# Tuning a nanobody against a bleomycin resistance protein

The starting design is a 125-residue nanobody, and its target is a bleomycin resistance protein from Chloroflexota, possibly one domain of it.

Target sequence: MTDTRYLAARPNLPVSDVARSVEFYRRVLGFDVRVDAPEFGLAVVGKEDAEIALLRTDSPPPGGCYLTVEGVDTLHARCVEAGATIAVALQTQPWGMRDFVLEDPDGHRIALGEQVSRAA

Starting nanobody: EVQLVESGGGLVQPGGSLRLSCAASGVTFSNYLMGWFRQAPGKGREFVATHFTLFGIERTNYADSVKGRFTISRDNAGNSVYLQMNSLRAEDTAVYYCLFRPLTTGRDPDNYDYWGQGTQVTVSS

Predicted starting complex, target first:
Amino acid sequence: MTDTRYLAARPNLPVSDVARSVEFYRRVLGFDVRVDAPEFGLAVVGKEDAEIALLRTDSPPPGGCYLTVEGVDTLHARCVEAGATIAVALQTQPWGMRDFVLEDPDGHRIALGEQVSRAA
Amino acid sequence: EVQLVESGGGLVQPGGSLRLSCAASGVTFSNYLMGWFRQAPGKGREFVATHFTLFGIERTNYADSVKGRFTISRDNAGNSVYLQMNSLRAEDTAVYYCLFRPLTTGRDPDNYDYWGQGTQVTVSS
């Protein structure tokens, strides 16, 4: 008997300009374009098992997601070099996650984090 | 293996209406985009209207030049797409092509465009 396993999530982010958002995620996070239809109000971007669907929406409400990564310090340096707005500075949290939060062109808060330790 | 058959083109006076149909066969994808593009003589192929389905989310999109005049729709099985064209103008004269694009995701996406042969729409006095 096979137990259910939950392997990934693919959030939908409402965005005002799909092509602009595709370029942001490509440049800042190094994401690949997996569905390329920005003129039709749709794109899917991702790297490895992380994916985000970008859906054109007038006046998109604020949202975001948390992406668990390895190599968060290298990623943070990439985001800073790319000129991304860092909404919450990179730091190691008391619960053992090292993370930071960036802001995308629509004001979505994208957290990037890595588990670096946990006290026994 | 995906085959698209367009129909419904013709000659119509300005202000008139036409309804284009595109029947797809060999379609097994649950995530896809279908729609209409057009090409006037000496010009590139331009977007007219699309409908996509991605993981249960469905949206329609129109070029600004046709909003309020054209309506895209689908049959219940999703194997056919229609374009109702009202208030036609001379600048709508073109060959209209049906597009089918599978929308695949994951590590190795494959989003190949399938095109119909086209149907002529001519709007003239």
């Amino acid at each position: 008997m096979t137990d259910t396993r939950y392997l990934a999530a693919r959030p939908n982010l409402p965005v005002s300009d799909v092509a602009r958002s595709v370029e942001f995620y490509r440049r800042v996070l190094g994401f690949d374009v997996r569905v390329d239809a920005p003129e039709f109000g749709l794109a899917v971007v991702g790297k490895e098992d992380a994916e985000i669907a970008l859906l054109r929406t007038d006046s998109p409400p604020p949202g975001g997601c948390y992406l668990t990564v390895e190599g968060v310090d290298t990623l943070h340096a990439r985001c800073v070099e790319a000129g991304a707005t860092i909404a919450v500075a990179l730091q190691t949290q008391p619960w053992g996650m090292r993370d930071f939060v960036l802001e995308d062109p629509d004001g979505h808060r994208i957290a990037l984090g890595e588990q670096v330790s946990r006290a026994a | 293996e995906v085959q698209l058959v367009e129909s419904g083109g013709g000659l119509v006076q300005p202000g008139g209406s036409l309804r284009l149909s595109c029947a797809a066969s060999g379609v097994t994808f649950s995530n896809y985009l279908m729609g209409w593009f057009r090409q006037a003589p000496g010009k590139g192929r331009e977007f007219v209207a699309t409908h996509f389905t991605l993981f249960g989310i469905e949206r329609t999109n129109y070029a600004d030049s046709v909003k309020g005049r054209f309506t895209i729709s689908r049959d219940n099985a999703g194997n056919s797409v229609y374009l109702q064209m009202n208030s036609l103008r001379a600048e709508d004269t073109a060959v209209y092509y049906c597009l089918f694009r599978p929308l695949t995701t994951g590590r190795d996406p494959d989003n190949y465009d399938y095109w119909g042969q086209g149907t002529q729409v001519t709007v003239s006095s």

All structures and binding changes here are computed, and none has been confirmed by measurement. Numbering runs sequentially along each chain, without an antibody numbering scheme.

The nanobody surrounds the target's helical F40 with L33 from CDR1, T50 from CDR2 and the framework residues F37, F47 and N61. In CDR2, F52 lies against the target's L42 and L55. CDR3 stretches across the target's strands, touching R34, V35, D36, L42, V44 and E51, and its R107 forms a salt bridge with the target's loop residue D49.

Each variant is built on the incumbent, the leading design at that point, and compared with it. Substitutions always refer to the nanobody.

## 1. L54F/P109A

Q: Does L54F/P109A make the nanobody less sticky toward the target?

A: No, it is predicted to become much stickier. In CDR2, L54 only grazes the target's L42 and V44, whereas F54 settles against both, plausibly because a broad ring covers this hydrophobic patch better. In CDR3, A109 touches the target's R34 more lightly than proline does, and T105 gains a hydrogen bond to the target's R10. The credit cannot be divided between the substitutions, and both enter the new incumbent.

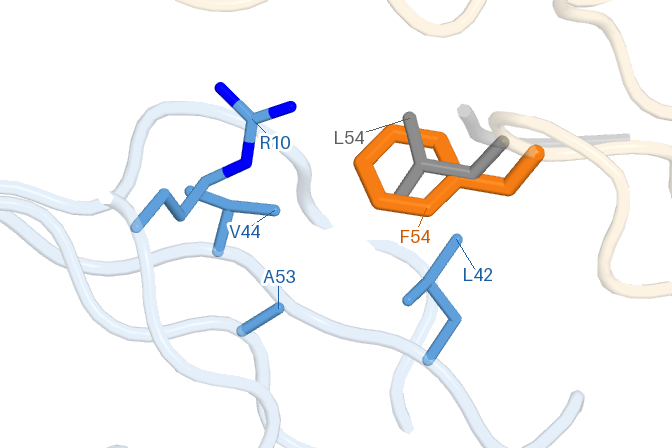
L54F beside target R10, L42, V44 and A53, with the old side chain in gray, the new one in orange and target residues in blue. Each close-up shows one of several predicted models, with close polar atoms joined by dashes; the discussion ignores those that don't recur across predictions.

## 2. L103K

Q: After L103K, does predicted binding go down?

A: Yes, sharply. L103 in CDR3 rests on the target's V35, and with lysine the complex can no longer be modelled reliably. A likely reason is the cost of placing a charge against a nonpolar surface. The incumbent stays.

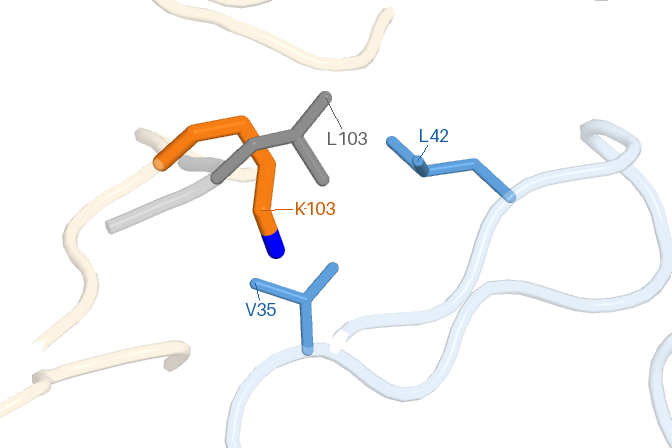
L103K with target V35 and L42.

## 3. F54L/F55L

Q: Does F54L/F55L compromise recognition of the target?

A: Yes, predicted recognition suffers badly. Back as leucine, CDR2 position 54 keeps the target's L42 but lets go of V44. Next door, the nanobody's F55 lies against the target's R10, while its replacement merely brushes R10 and N12. Aromatic rings suit both hydrophobic patches and the flat end of arginine, so either loss could matter. Neither substitution is kept.

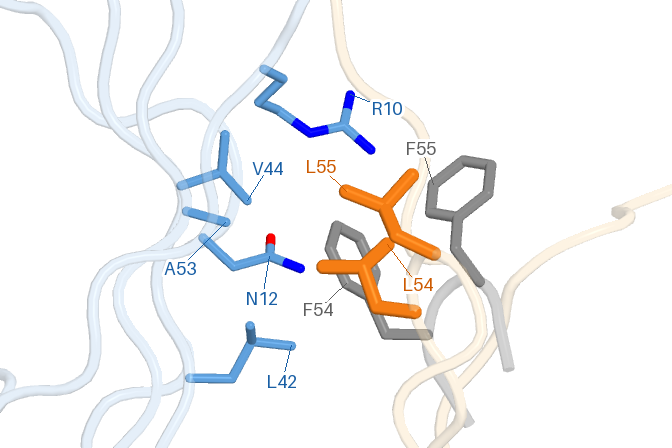
F54L/F55L with target R10, N12, L42, V44 and A53.

## 4. L33Y

Q: In which direction does L33Y push binding?

A: Far downward, in the prediction. L33 in CDR1 is part of the wall around the target's F40, and the tyrosine variant has no dependable docked arrangement. A larger ring with a polar tip may not fit that wall, so leucine remains.

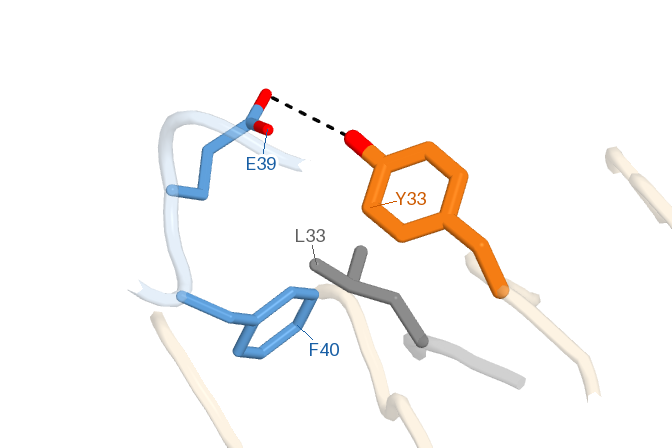
L33Y with target E39 and F40.

## 5. T105L

Q: With T105L, does the nanobody lose stickiness?

A: Yes, it is predicted to be much less sticky. T105 in CDR3 both touches the target's V44 and hydrogen-bonds to its R10. Leucine keeps V44 and reaches V35, but has no hydroxyl for R10. Hydrogen bonds from the nanobody's G106 to target E51 and from its R59 to the backbone of target R56 also vanish. Extra hydrophobic contact apparently cannot repay these losses, and the variant is dropped.

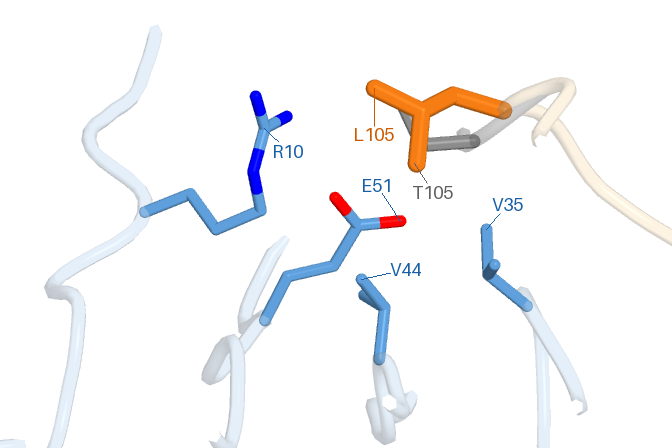
T105L with target R10, V35, V44 and E51.

## 6. T105I

Q: Is binding expected to fall after T105I?

A: Yes, it falls, though less than with leucine. Isoleucine branches like threonine and holds on to the target's V44, and the nanobody's G106 keeps its bond to target E51. The bonds to target R10 and R56 are again lost. Together, the two variants suggest that threonine's hydroxyl matters as well as its shape. T105 stays.

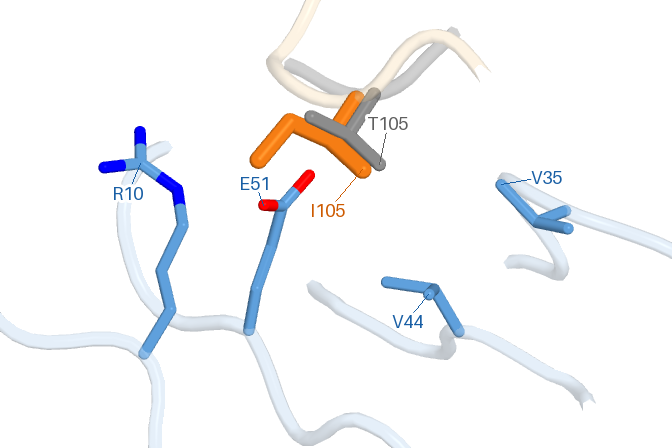
T105I with target R10, V35, V44 and E51.

## 7. R59E/G106L

Q: Is recognition compromised by R59E/G106L?

A: Yes, severely, according to the prediction. In the incumbent, R59 in CDR2 hydrogen-bonds to the backbone of target R56, and the backbone of G106 in CDR3 bonds to target E51. The variant cannot be placed on the target with any certainty. Reversing a charge or adding bulk at a glycine could each be responsible, and both are discarded.

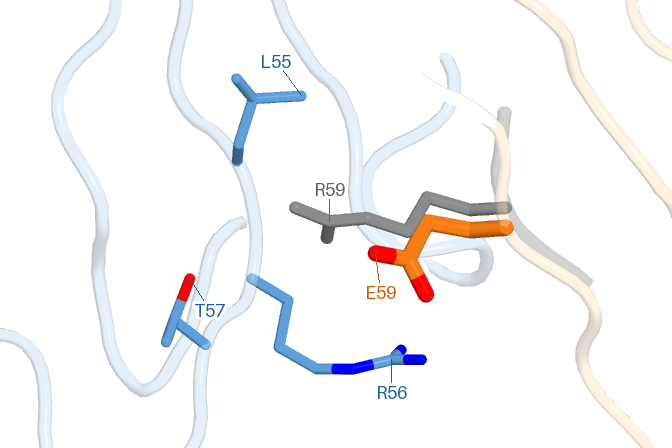
R59E with target L55, R56 and T57.

## 8. E58G/A109V

Q: Which way does E58G/A109V move binding?

A: Nowhere much; predicted binding stays put. CDR2 position 58 makes no lasting contact as either glutamate or glycine, and V109 skims the target's R34 just as alanine does. Both positions seem peripheral. A salt bridge appears between the nanobody's R101 and the target's E39 without an evident net benefit, and the incumbent stands.

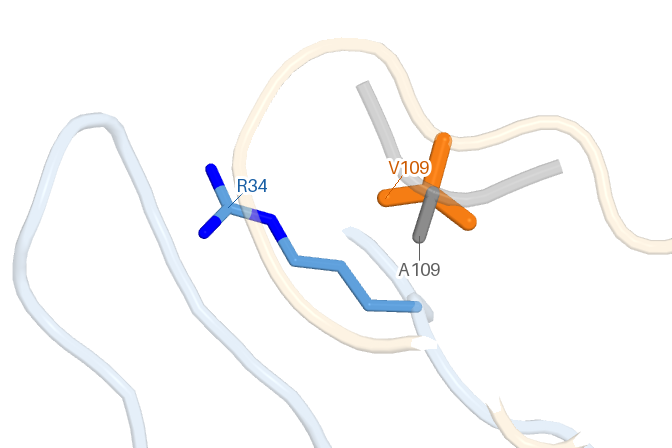
A109V with target R34.

## 9. T50L

Q: Does T50L leave the nanobody less sticky?

A: No, it is predicted to be stickier. Threonine and leucine at this CDR2 position both contact the target's F40, and removing a hydroxyl from beside that ring may help. The other changes are mixed: the nanobody's L103 gains target L42, but L33 loses target F40 and N61 loses its hydrogen bond to target R56. T50L joins the incumbent.

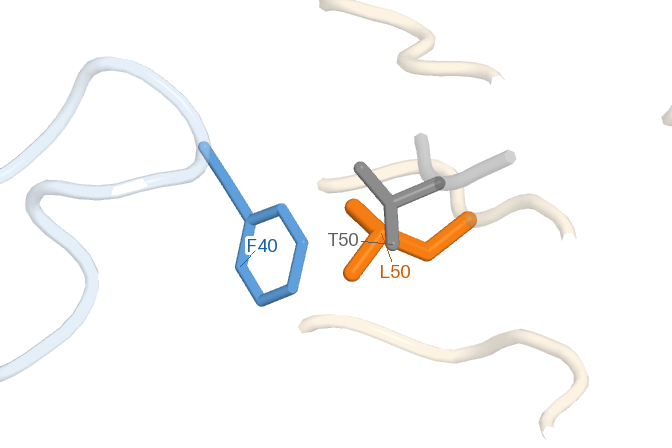
T50L with target F40.

## 10. L50G

Q: After L50G, does predicted binding go down?

A: No, it goes up, and glycine is carried forward. G50 hardly reaches the target's F40, yet the nanobody's L33 and F37 now close against that ring, and F47 picks up the target's E39. The vacated space may let the target's helix seat better among these neighbours. Since leucine and glycine both improve on threonine, size alone cannot explain this position, though shedding the hydroxyl fits both results.

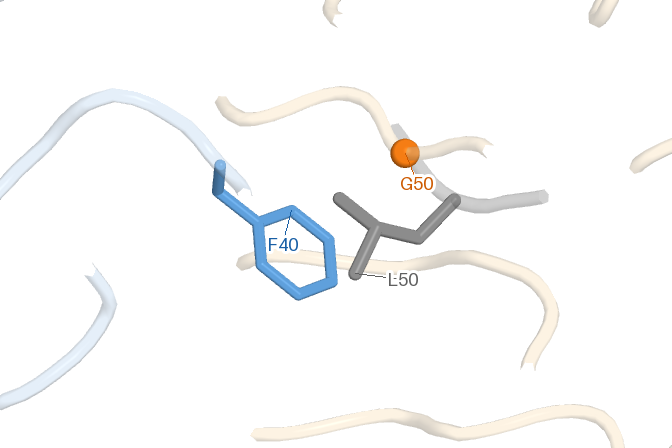
L50G with target F40.

## 11. R59Y/G106P

Q: Does R59Y/G106P compromise recognition?

A: Yes, the predicted loss is large. Y59 leans on the target's L55 instead of bonding to the R56 backbone. G106 makes backbone hydrogen bonds to the target's R34 and E51, while P106 holds no persistent contact, and neighbouring T105 loses target R10 and V44. Proline lacks a backbone NH and restricts the loop's shape, which could explain that release, although R59Y may contribute. The incumbent is unchanged.

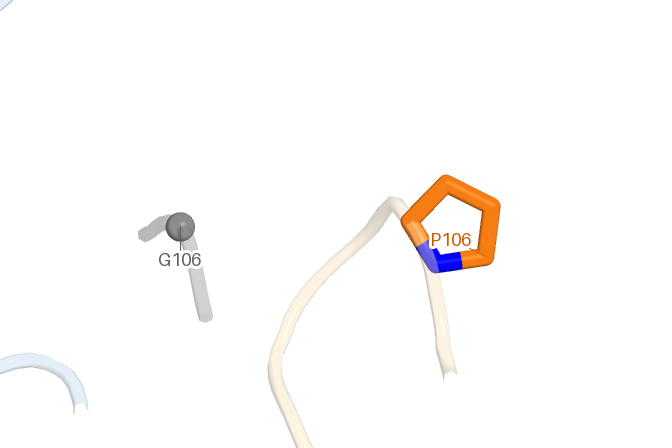
G106P, with the old nanobody laid onto the new pose and no target residue close enough to draw.

## 12. G106N

Q: In which direction does G106N push binding?

A: Downward, as modelled. Asparagine also gives up the backbone bonds to target R34 and E51, and T105 again leaves target R10 and V44. The nanobody's R107 ends up near the like-charged target R34. This single substitution suggests that CDR3 needs glycine's small size or backbone freedom to lie close to the target, so G106 is retained.

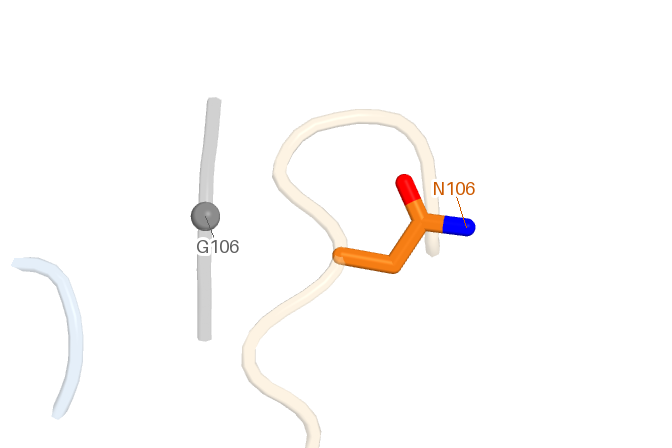
G106N, with the old nanobody superposed on the new pose and no target residue near enough to show.

## 13. G50W/A109G

Q: With G50W/A109G, is the nanobody less sticky?

A: Yes, far less in the prediction. W50 makes fuller contact with the target's F40 than glycine does, but the nanobody's F47 and F52 both lose that ring, and F47 also loses target E39. Meanwhile, G109 gives up alanine's faint touch on target R34. Crowding by tryptophan is a plausible cause, though the pair does not isolate it. Neither is adopted.

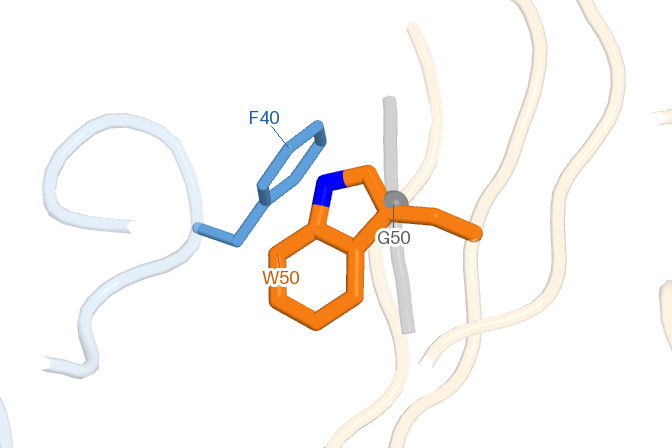
G50W with target F40.

## 14. L103F

Q: Is binding expected to drop after L103F?

A: No, it stays about level. Phenylalanine keeps leucine's contact with the target's V35 and extends to L42, while the nanobody's T105 loses its side-on contact with target R10. Set beside the lysine result, this suggests that the site needs a hydrophobic residue but is flexible about shape. The incumbent keeps leucine.

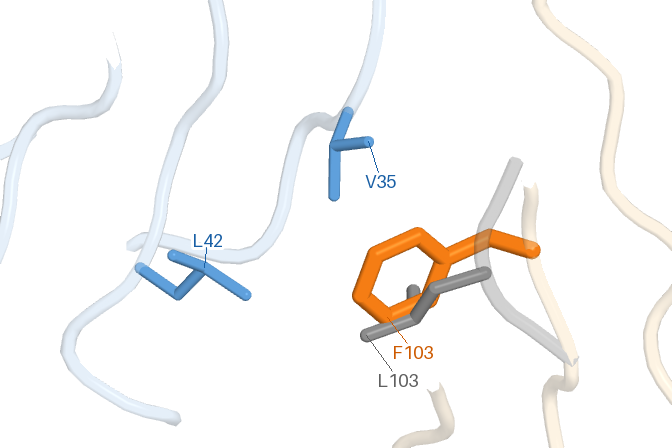
L103F with target V35 and L42.

## 15. L33Y/R107Y

Q: Does L33Y/R107Y impair recognition of the target?

A: Yes, predicted recognition is heavily impaired, and no trustworthy complex emerges. In the incumbent, L33 borders the target's F40, while R107 lies along target E48 and forms a salt bridge with D49. Tyrosine cannot supply that charge, but L33Y is already very damaging alone, so the cost of R107Y remains unknown. Both are set aside.

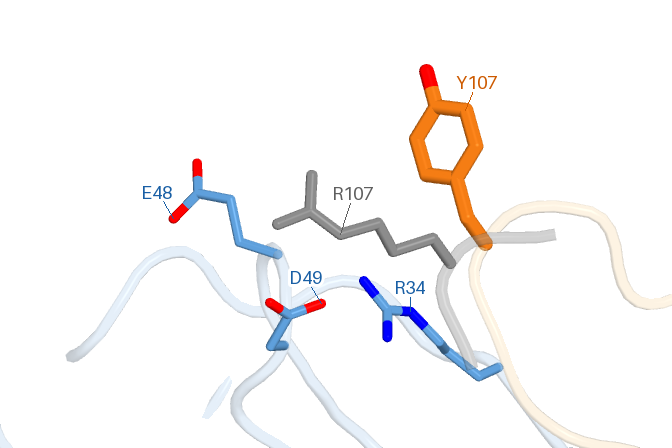
R107Y with target R34, E48 and D49.

## 16. R101D

Q: Which way does R101D send binding?

A: Downward, by prediction. R101 in CDR3 hydrogen-bonds to the backbone of the target's D36, whereas aspartate finds no stable partner. It is shorter, cannot donate that bond in its charged form, and probably sits poorly near the acidic target residues D36 and E39. Arginine stays.

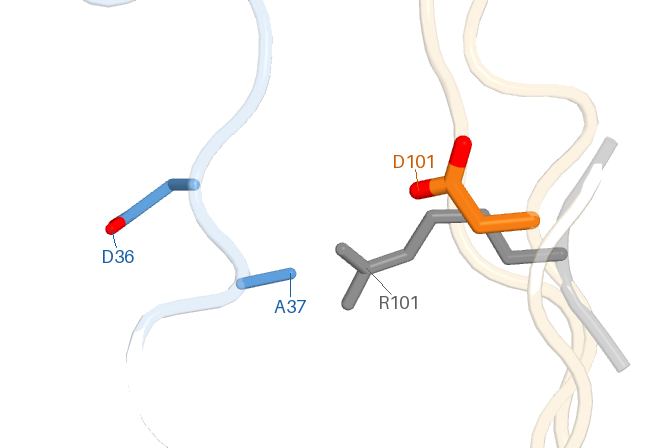
R101D with target D36 and A37.

## 17. G35S/F52T

Q: Does G35S/F52T make the nanobody less sticky?

A: Yes, it is predicted to be much less sticky. CDR1 position 35 only grazes the target's F40 as either glycine or serine. In CDR2, F52 spans the target's F40, L42 and L55, but threonine reaches only F40. The nanobody's F37 and L99 also lose F40, even as R59 moves in beside it. Losing the bridging ring is the more obvious explanation, although serine may share the blame. The variant is not kept.

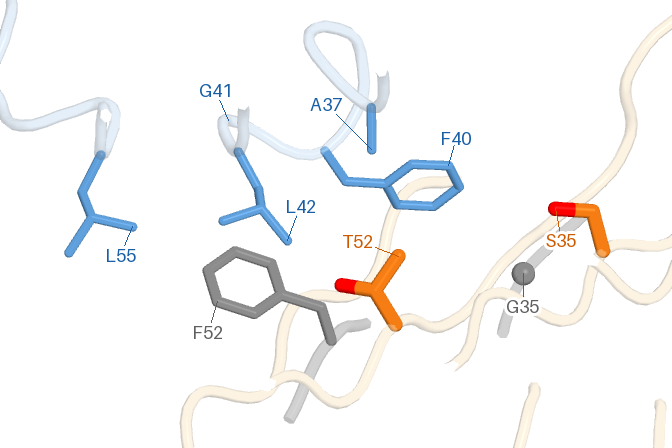
G35S/F52T with target A37, F40, G41, L42 and L55.

## What this target wants

The best design overall comes from variant 10 and carries T50G/L54F/P109A relative to the start. It is predicted to bind far better, with a confidently modelled interface.

Final nanobody: EVQLVESGGGLVQPGGSLRLSCAASGVTFSNYLMGWFRQAPGKGREFVAGHFTFFGIERTNYADSVKGRFTISRDNAGNSVYLQMNSLRAEDTAVYYCLFRPLTTGRDADNYDYWGQGTQVTVSS

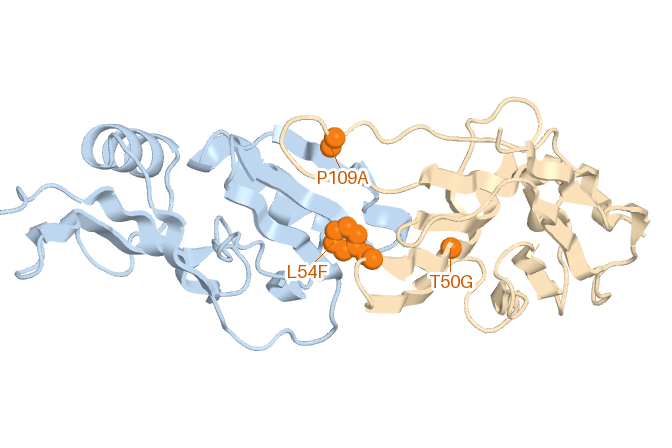
The whole final complex, with the target in pale blue, the nanobody in pale orange and side chains that differ from the start as orange spheres.

The predictions favor a hydrophobic pocket for the target's F40, lined by the nanobody's L33, F37, F47, F52 and L99, with glycine leaving room at position 50. They favor aromatic CDR2 residues, with F52 and F54 covering the target's L42, V44 and L55 and F55 against its R10, although this evidence comes from paired substitutions.

In CDR3, they favor leucine or phenylalanine at 103 over the target's V35, arginine at 101 for the D36 backbone, threonine at 105 for R10 and V44, and glycine at 106 for backbone bonds to R34 and E51. The nanobody's R59 and R107 also make polar contacts, but neither is tested alone. Positions 58 and 109 appear more forgiving.

The changes to avoid, on these predictions, are tyrosine at 33, lysine at 103, aspartate at 101, a purely hydrophobic residue at 105, a side chain at 106 and probably a very bulky ring at 50.